Interviewer: One arginine, on a strand of the circadian clock protein KaiB from Nocardioides, meets both chains of this antibody Fv.

The KaiB target: MKTHLQLFVLGRDARAALVEQQLRRACRHLRGPVRIEVIDLLENPALAEEHDIVATPLLLRLHPTPQVRVVGDLSDPVALAAALDLDDPADSEGDAP

The starting binder: VH: QVQLQQSGPGLVKPSQTLSLTCAISGDSITTLNIDWNWIRQSPSRGLEWLGRIIYQLDWKNDYALSVKSRITINPDTSKNQFSLQLNSVTPEDTAVYYCARLNMGMVKAESIWGQGTLVTVSS VL: DIQMTQSPSSLSASVGDRVTITCRASQTIDKYLAWYQQKPGKAPKLLIYAASTLQSGVPSRFSGSGSGTDFTLTISSLQPEDFATYYCQQDYSDTTFGQGTKVEIK

Modelled complex:
Amino acid sequence: MKTHLQLFVLGRDARAALVEQQLRRACRHLRGPVRIEVIDLLENPALAEEHDIVATPLLLRLHPTPQVRVVGDLSDPVALAAALDLDDPADSEGDAP
Amino acid sequence: QVQLQQSGPGLVKPSQTLSLTCAISGDSITTLNIDWNWIRQSPSRGLEWLGRIIYQLDWKNDYALSVKSRITINPDTSKNQFSLQLNSVTPEDTAVYYCARLNMGMVKAESIWGQGTLVTVSS
Amino acid sequence: DIQMTQSPSSLSASVGDRVTITCRASQTIDKYLAWYQQKPGKAPKLLIYAASTLQSGVPSRFSGSGSGTDFTLTISSLQPEDFATYYCQQDYSDTTFGQGTKVEIK
Repeated sequence: MKTHLQLFVLGRDARAALVEQQLRRACRHLRGPVRIEVIDLLENPALAEEHDIVATPLLLRLHPTPQVRVVGDLSDPVALAAALDLDDPADSEGDAP
Repeated sequence: QVQLQQSGPGLVKPSQTLSLTCAISGDSITTLNIDWNWIRQSPSRGLEWLGRIIYQLDWKNDYALSVKSRITINPDTSKNQFSLQLNSVTPEDTAVYYCARLNMGMVKAESIWGQGTLVTVSS
Repeated sequence: DIQMTQSPSSLSASVGDRVTITCRASQTIDKYLAWYQQKPGKAPKLLIYAASTLQSGVPSRFSGSGSGTDFTLTISSLQPEDFATYYCQQDYSDTTFGQGTKVEIK
């Protein structure tokens, strides 16, 4: 299945564009396709309440399950990939370099 | 306003290679994590997805199992294009071929298709 | 691969009728289901994505429902311009299309 990521931002400014780019770069190590959906809460205000979003940027992994939420500093692609558990956790633990 | 314009020959002889090109305007083929697809349609098979390429700082490919042994999809970043090559064609490969940019989320979707190209495989 | 089976393969209806088309996936695809409309000589046009979300510019008489394996496209009041073939498409892992449903207007 495709990994499905939602990045919630408040307005499409340069900061939001940087976070989006960093997320897309963090996904380069995935073997399969990634569905990345950038959602501007100014255009979708109901989604802030629906997802209990109190701060942006917020990153949500919808698939694979279980879902994962990441808030705060999304500027480091390596830290971001680790927080999302984008690599298989079993492979990461058993695959020590 | 992304637009896709197809080009390529409409007649191909059996056992030869089918080649089509899709030119992109309004965006870059190197936009990260965008699926660039080839799809064909015939009366006997309906709509059939053939494969895609994705730029994720390298190029990743996914091909349909039915054509995987014969298909290649390549980017040409200098011309902002991507191509389809299908080797060893038979009359069963006669179809209308489409390139398409398909992105479907839960909140937003994008579905942009080329104009279609009828390719007839015949002696 | 995930197989998509549409029903019926064709139907005839009058202007104003309610039309229902179904699509069944061979395994769960969650809500990763789209509906397309195709008129002769043209590329498919996206109507519905995420099983039930209407694409911008698509008339509100079109609606979609379902999750998992069973999905439905409904046209609440058929119009003359709705003569077309309709396709479902899954995008859960790879991409596959249903075989199509031809809607003919009497």

How should I read what follows?

Designer: Every structure and binding outcome here is predicted by a model, not measured. Binder residues carry VH or VL, and all others belong to KaiB. Numbering runs sequentially along each chain.

Interviewer: VH Lys60 hydrogen-bonds to the backbone of Arg28 and Leu30, while VH Gly105 grazes His4, Arg35 and Glu37. How do VH Lys60Arg and VH Gly105Arg together affect the favourability of binding?

Designer: It is predicted to drop sharply, so the start remains the running best. The mutant cannot be placed reliably on KaiB. An arginine replacing glycine may crowd the strands, but neither substitution can be blamed alone.

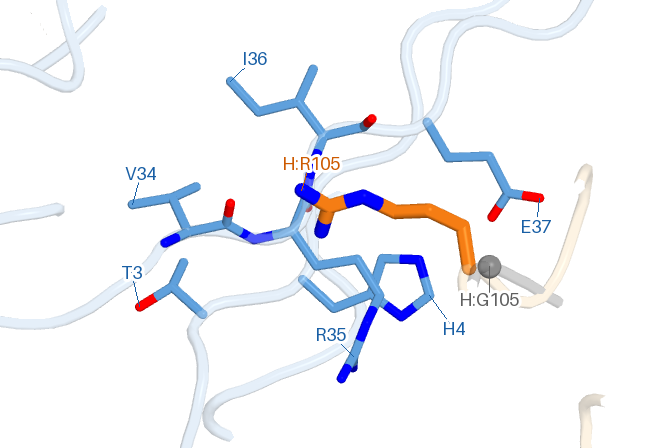
VH Gly105Arg is overlaid on the earlier pose near His4, Arg35 and Glu37, with the old residue gray, the new orange and the target blue. Only one of the repeated predictions is pictured each time, with dashes for its possible hydrogen bonds; the text goes by what most predictions agree on, which may be fewer bonds.

Interviewer: VH Asn33, in CDR-H1, rests against Arg24 and Ile36. The VH Asn33Asp mutant and the running best bind about equally: true or false?

Designer: False; it is predicted to bind better and becomes the running best. Aspartate keeps both contacts and adds a salt bridge to Arg24, while VH Lys60 gains a hydrogen bond to the Cys27 backbone. The likely benefit is complementary charge with almost no change in shape.

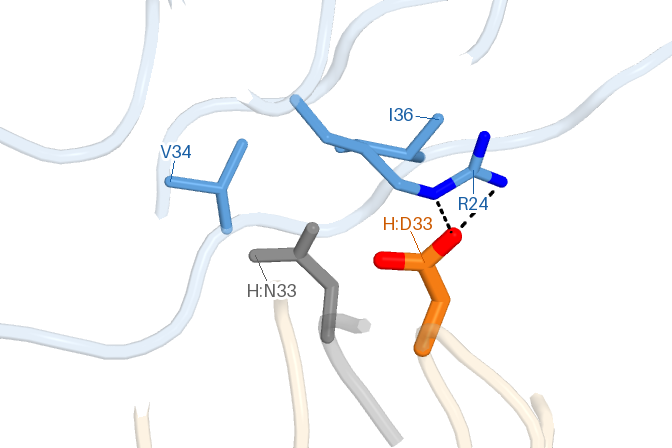
VH Asn33Asp is shown with Arg24, Val34 and Ile36.

Interviewer: VH Gln56, in CDR-H2, touches Val34 and hydrogen-bonds to its backbone. Would VH Gln56Tyr be a step backward?

Designer: Yes, predicted binding worsens greatly. Tyrosine keeps those contacts and reaches Arg24 and Ile36, and some hydrogen bonds appear elsewhere. But VH Asp35 loses its salt bridge to Lys2, VH Ile54 leaves Pro33, and VH Lys60 leaves Gly32. The ring probably fits only by displacing its neighbours.

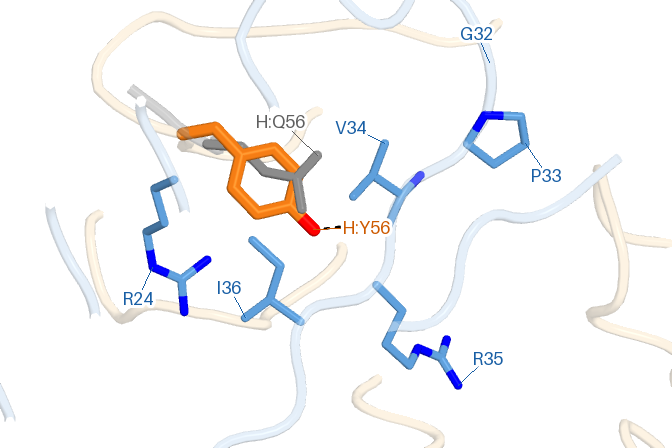
VH Gln56Tyr is shown with Arg24, Val34 and Ile36.

Interviewer: VH Arg52, in CDR-H2, sits near the like-charged Lys2. What does VH Arg52Lys do to the favourability of binding?

Designer: It is essentially unaffected in the model, and ties are not carried forward. Lysine touches Pro33, but the bridge from VH Asp35 to Lys2 goes, as does the contact of VL Ser93 with Met1. Any repulsion from Lys2 presumably remains.

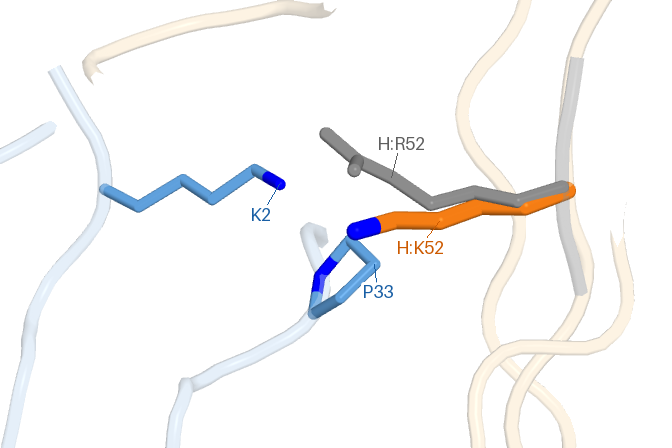
VH Arg52Lys appears beside Lys2 and Pro33.

Interviewer: VL Tyr32, in CDR-L1, hydrogen-bonds to His4 and lies against it, Arg35 and His63. True or false: VL Tyr32Arg binds about as well as the running best?

Designer: False; predicted binding is worse. Arginine forms a salt bridge with Glu37 but approaches the positive Arg35, and among other shifts VH Val107 loses its backbone hydrogen bond to Glu37. A neutral ring seems to suit this mixed patch better.

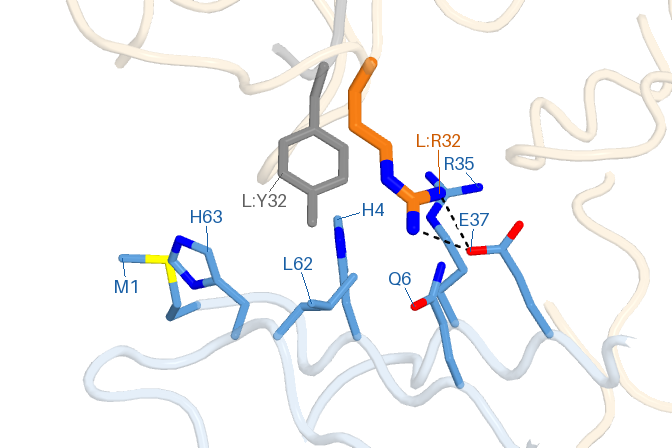
VL Tyr32Arg is shown with His4, Arg35, Glu37 and His63.

Interviewer: On the target's helix, VH Leu32 touches Arg24, and VH Leu57 touches Arg24 and Arg25. Would VH Leu32Asn with VH Leu57Ile be a step backward?

Designer: No, a predicted step forward, and both join the running best. Asparagine still meets Arg24, isoleucine extends its contacts to Arg28, and VH Asp58 gains a salt bridge to Arg28. CDR-H2 may sit better along the helix, though the credit belongs to the pair.

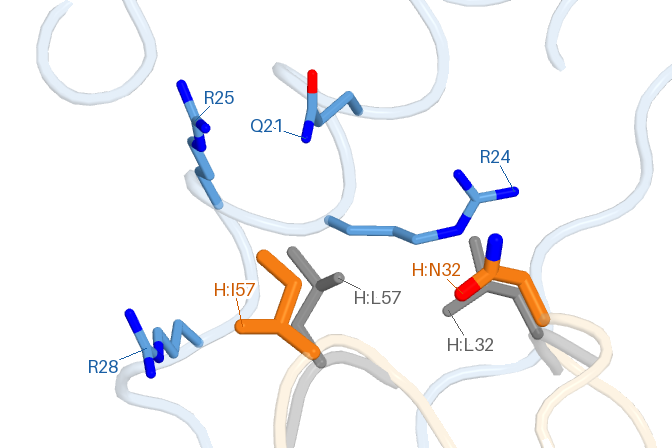
VH Leu32Asn and VH Leu57Ile appear with Arg24, Arg25 and Arg28.

Interviewer: VH Met106, in CDR-H3, hydrogen-bonds through its backbone to Glu37. Does VH Met106Leu make binding more or less favourable?

Designer: Neither, by the prediction, so methionine stays. Leucine keeps the bond and touches His4. A main-chain interaction can probably tolerate either of these similarly sized side chains.

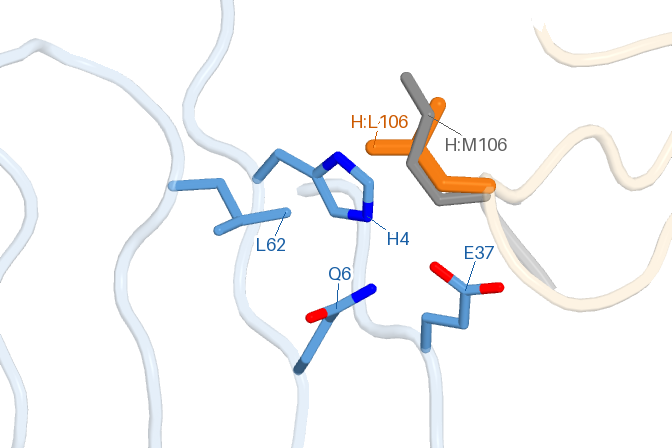
VH Met106Leu is shown with His4, Gln6, Glu37 and Leu62.

Interviewer: VL Asp30, in CDR-L1, touches His63 and hydrogen-bonds to it. Suppose I claim that VL Asp30Leu leaves binding about equal.

Designer: False; the mutant is expected to bind worse. Leucine still touches His63 but cannot supply the hydrogen bond, which likely explains the loss.

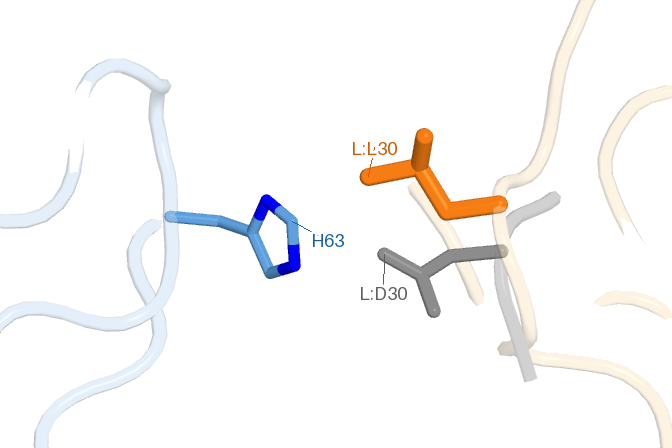
VL Asp30Leu appears beside His63.

Interviewer: VL Thr95, in CDR-L3, has no consistent contact with KaiB. Would VL Thr95Tyr set the binder back?

Designer: No, the prediction is more like standing still, and threonine stays. Tyrosine only brushes Arg35, while VL Tyr32 loses its contact there. The extra bulk seems to buy nothing.

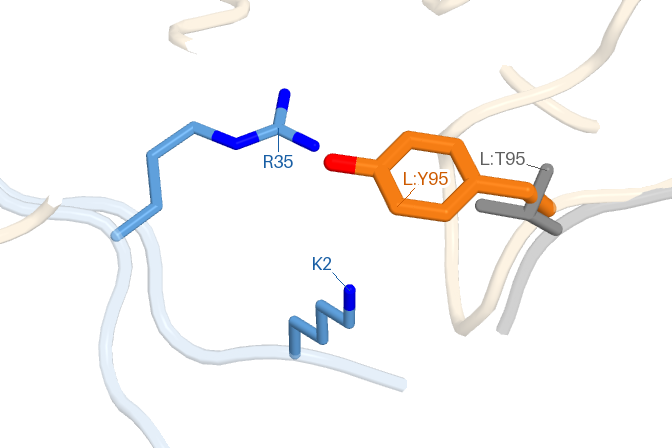
VL Thr95Tyr is shown with Lys2 and Arg35.

Interviewer: VH Gly105 grazes Glu37, and VL Asp91 holds Arg35 through a salt bridge and a backbone hydrogen bond. How does favourability respond to VH Gly105Asp plus VL Asp91His?

Designer: It falls steeply in the model, which finds no trustworthy arrangement for the complex. The new aspartate might repel Glu37, and histidine would probably forfeit the salt bridge, but their effects cannot be separated.

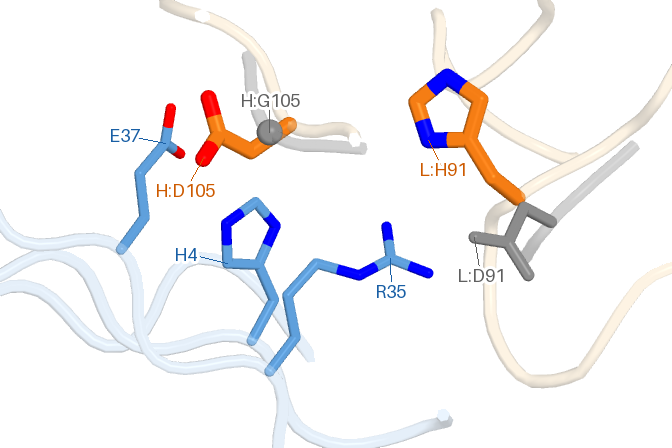
VH Gly105Asp and VL Asp91His are overlaid on the earlier pose near His4, Arg35 and Glu37.

Interviewer: VH Asp35 now has no stable target contact, and VH Ile54 rests on Pro33. With VH Asp35Phe and VH Ile54Glu, binding stays about equal: true or false?

Designer: False; it is predicted to be far worse. Both new residues merely skim Val34. VH Gln56 gains a hydrogen bond to Arg24, but contacts with Pro33 and Arg35 are lost. A charge may suit the nonpolar proline poorly, or phenylalanine may distort the binder's loops.

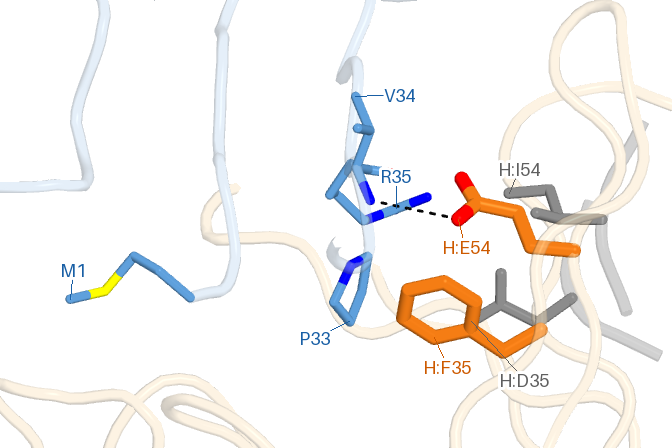
VH Asp35Phe and VH Ile54Glu appear with Pro33, Val34 and Arg35.

Interviewer: VH Asp33 forms a salt bridge with Arg24 and touches Ile36. Would VH Asp33Glu be a step backward?

Designer: Yes, a large one in predicted binding. Glutamate keeps both interactions, yet VH Lys60 loses its bond to Cys27, framework VH Asp62 leaves Pro33, and VL Tyr32 leaves Arg35. Accommodating the longer side chain may shift the whole binder.

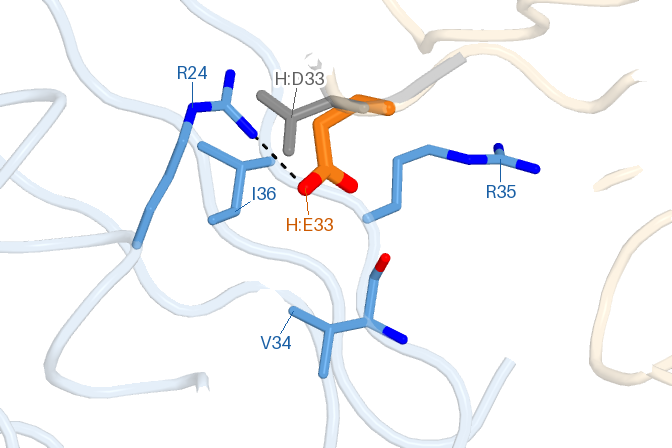
VH Asp33Glu is shown with Arg24 and Ile36.

Interviewer: How does VH Ile54Met, at the position resting on Pro33, affect the favourability of binding?

Designer: Computed binding is about unchanged, so isoleucine stays. Methionine also lies against Pro33, suggesting that a flexible nonpolar chain can do the same job.

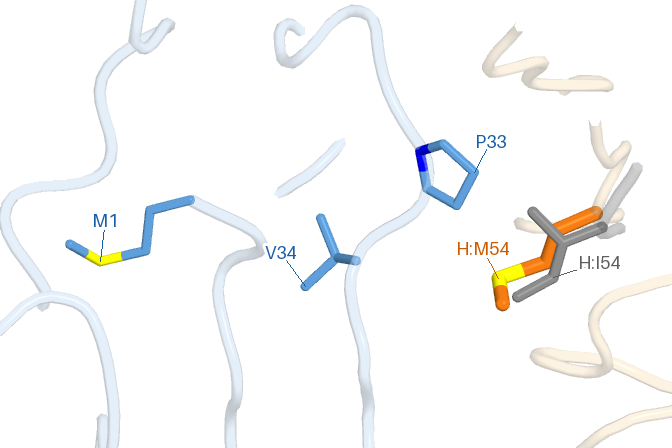
VH Ile54Met appears with Met1, Pro33 and Val34.

Interviewer: VL Asp94, in CDR-L3, makes no lasting contact with KaiB. True or false: VL Asp94Asn binds about like the running best?

Designer: False; it is modelled to bind worse. Asparagine makes no lasting contact either, and VH Lys60 loses its bond to the Leu30 backbone. The local contacts do not explain this result.

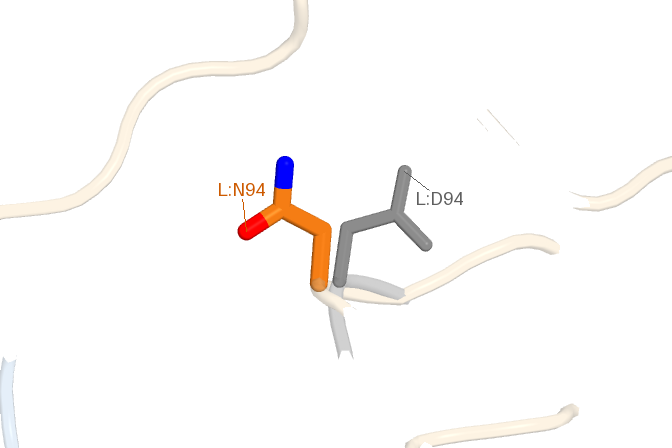
VL Asp94Asn is shown with no target residue near enough to draw.

Interviewer: VH Val107, in CDR-H3, nestles against Glu37, Ile39 and Leu47, and its backbone hydrogen-bonds to Glu37. Would VH Val107Leu lose ground?

Designer: Yes, predicted binding worsens. Leucine still reaches Ile39 and Leu47 but loses both interactions with Glu37. Its extra length probably holds the loop away from the strand.

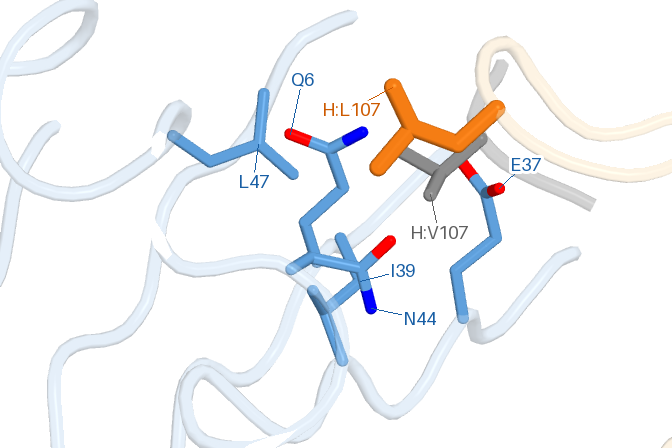
VH Val107Leu is shown with Glu37, Ile39 and Leu47.

Interviewer: VH Asp33Asn restores the starting residue where aspartate pairs with Arg24 and touches Ile36. What happens to the favourability of binding?

Designer: It goes down sharply in the prediction. Asparagine keeps the Ile36 contact but loses the salt bridge. Together with the glutamate mutant, this suggests that the position needs both negative charge and short reach.

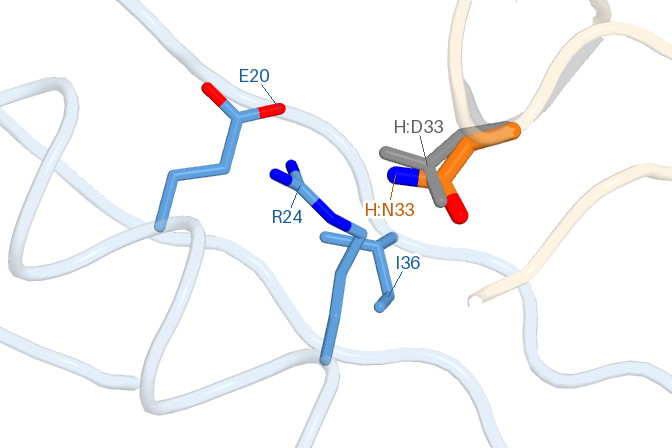
VH Asp33Asn appears with Glu20, Arg24 and Ile36.

Interviewer: VH Ile29, in CDR-H1, has no regular target contact, and VH Asp58 pairs with Arg28. VH Ile29Val plus VH Asp58Glu binds about like the running best: true or false?

Designer: True, about equally in the model, so neither is kept. Valine does not engage KaiB, and glutamate preserves the salt bridge. This bridge appears to tolerate a longer acid, at least in this pairing.

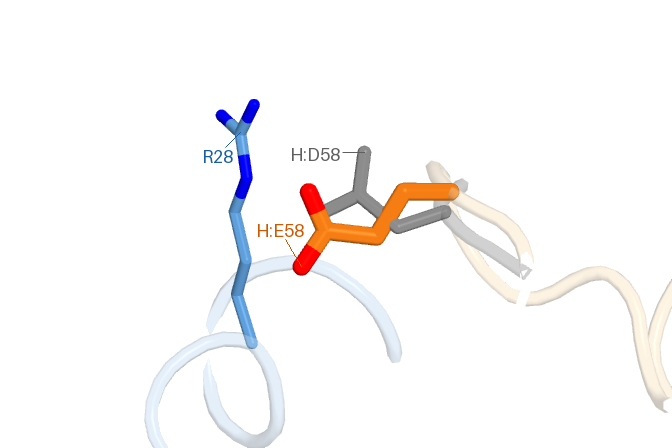
VH Asp58Glu appears beside Arg28.

Interviewer: Would VH Ile54Phe, again at the Pro33 contact, be a step backward?

Designer: Yes, predicted binding is far worse. Phenylalanine still touches Pro33, but VH Ile57 leaves Arg24, VH Asp58 loses its bridge to Arg28, and VH Lys60 loses its bond to Cys27. VH Asp33 also comes near the negative Glu20. The rigid ring likely levers CDR-H2 away from the helix.

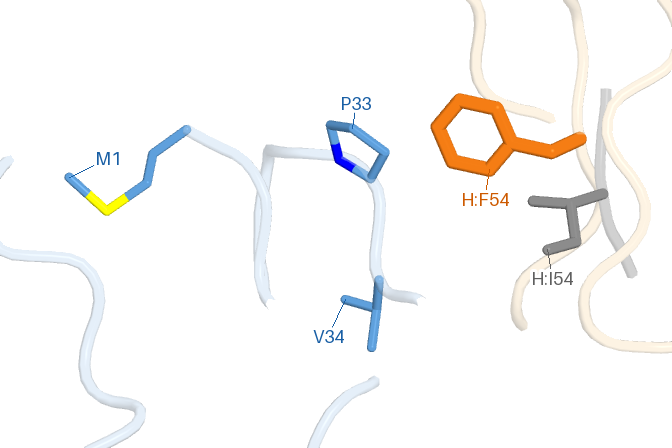
VH Ile54Phe is shown with Met1, Pro33 and Val34.

Interviewer: Which design comes out best overall?

Designer: The one carrying VH Leu32Asn, VH Asn33Asp and VH Leu57Ile. It is predicted to bind far better than the start, with moderate confidence in the modelled interface.

Its sequences: VH: QVQLQQSGPGLVKPSQTLSLTCAISGDSITTNDIDWNWIRQSPSRGLEWLGRIIYQIDWKNDYALSVKSRITINPDTSKNQFSLQLNSVTPEDTAVYYCARLNMGMVKAESIWGQGTLVTVSS VL: DIQMTQSPSSLSASVGDRVTITCRASQTIDKYLAWYQQKPGKAPKLLIYAASTLQSGVPSRFSGSGSGTDFTLTISSLQPEDFATYYCQQDYSDTTFGQGTKVEIK

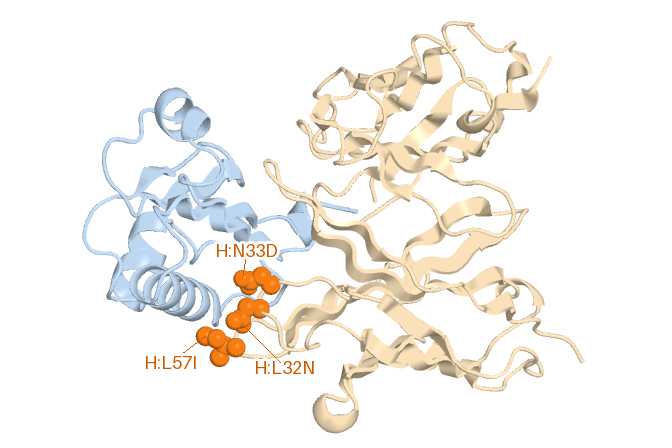
The final complex shows KaiB in pale blue and the binder in pale orange, with side chains that differ from the start as orange spheres.

Interviewer: So what does this target want from a binder?

Designer: At the arginine-rich helix, the predictions favour acids: specifically aspartate at VH 33 for Arg24, and apparently either acid at VH 58 for Arg28, with VH Asn32 and VH Ile57 as a pair alongside. Pro33 suits a nonpolar, non-aromatic side chain such as isoleucine or methionine at VH 54, while VH Gln56 and VH Lys60 hydrogen-bond to the nearby target backbone.

Along the strand, the CDR-H3 backbone holds Arg35 and Glu37, and compact valine is favoured at VH 107. VL Asp91 supplies a countercharge for Arg35, while VL Tyr32 and VL Asp30 provide hydrogen bonds to His4 and His63.

The predictions argue against aromatic rings at VH 54 and VH 56, extra length at VH 33 and VH 107, arginine at VL 32, and removing the acids at VH 33, VL 30 or VL 94. Charged replacements for VH Gly105 are suspect too, though they appear only in pairs. Overall, they favour matching KaiB's charges with side chains that leave neighbouring contacts in place.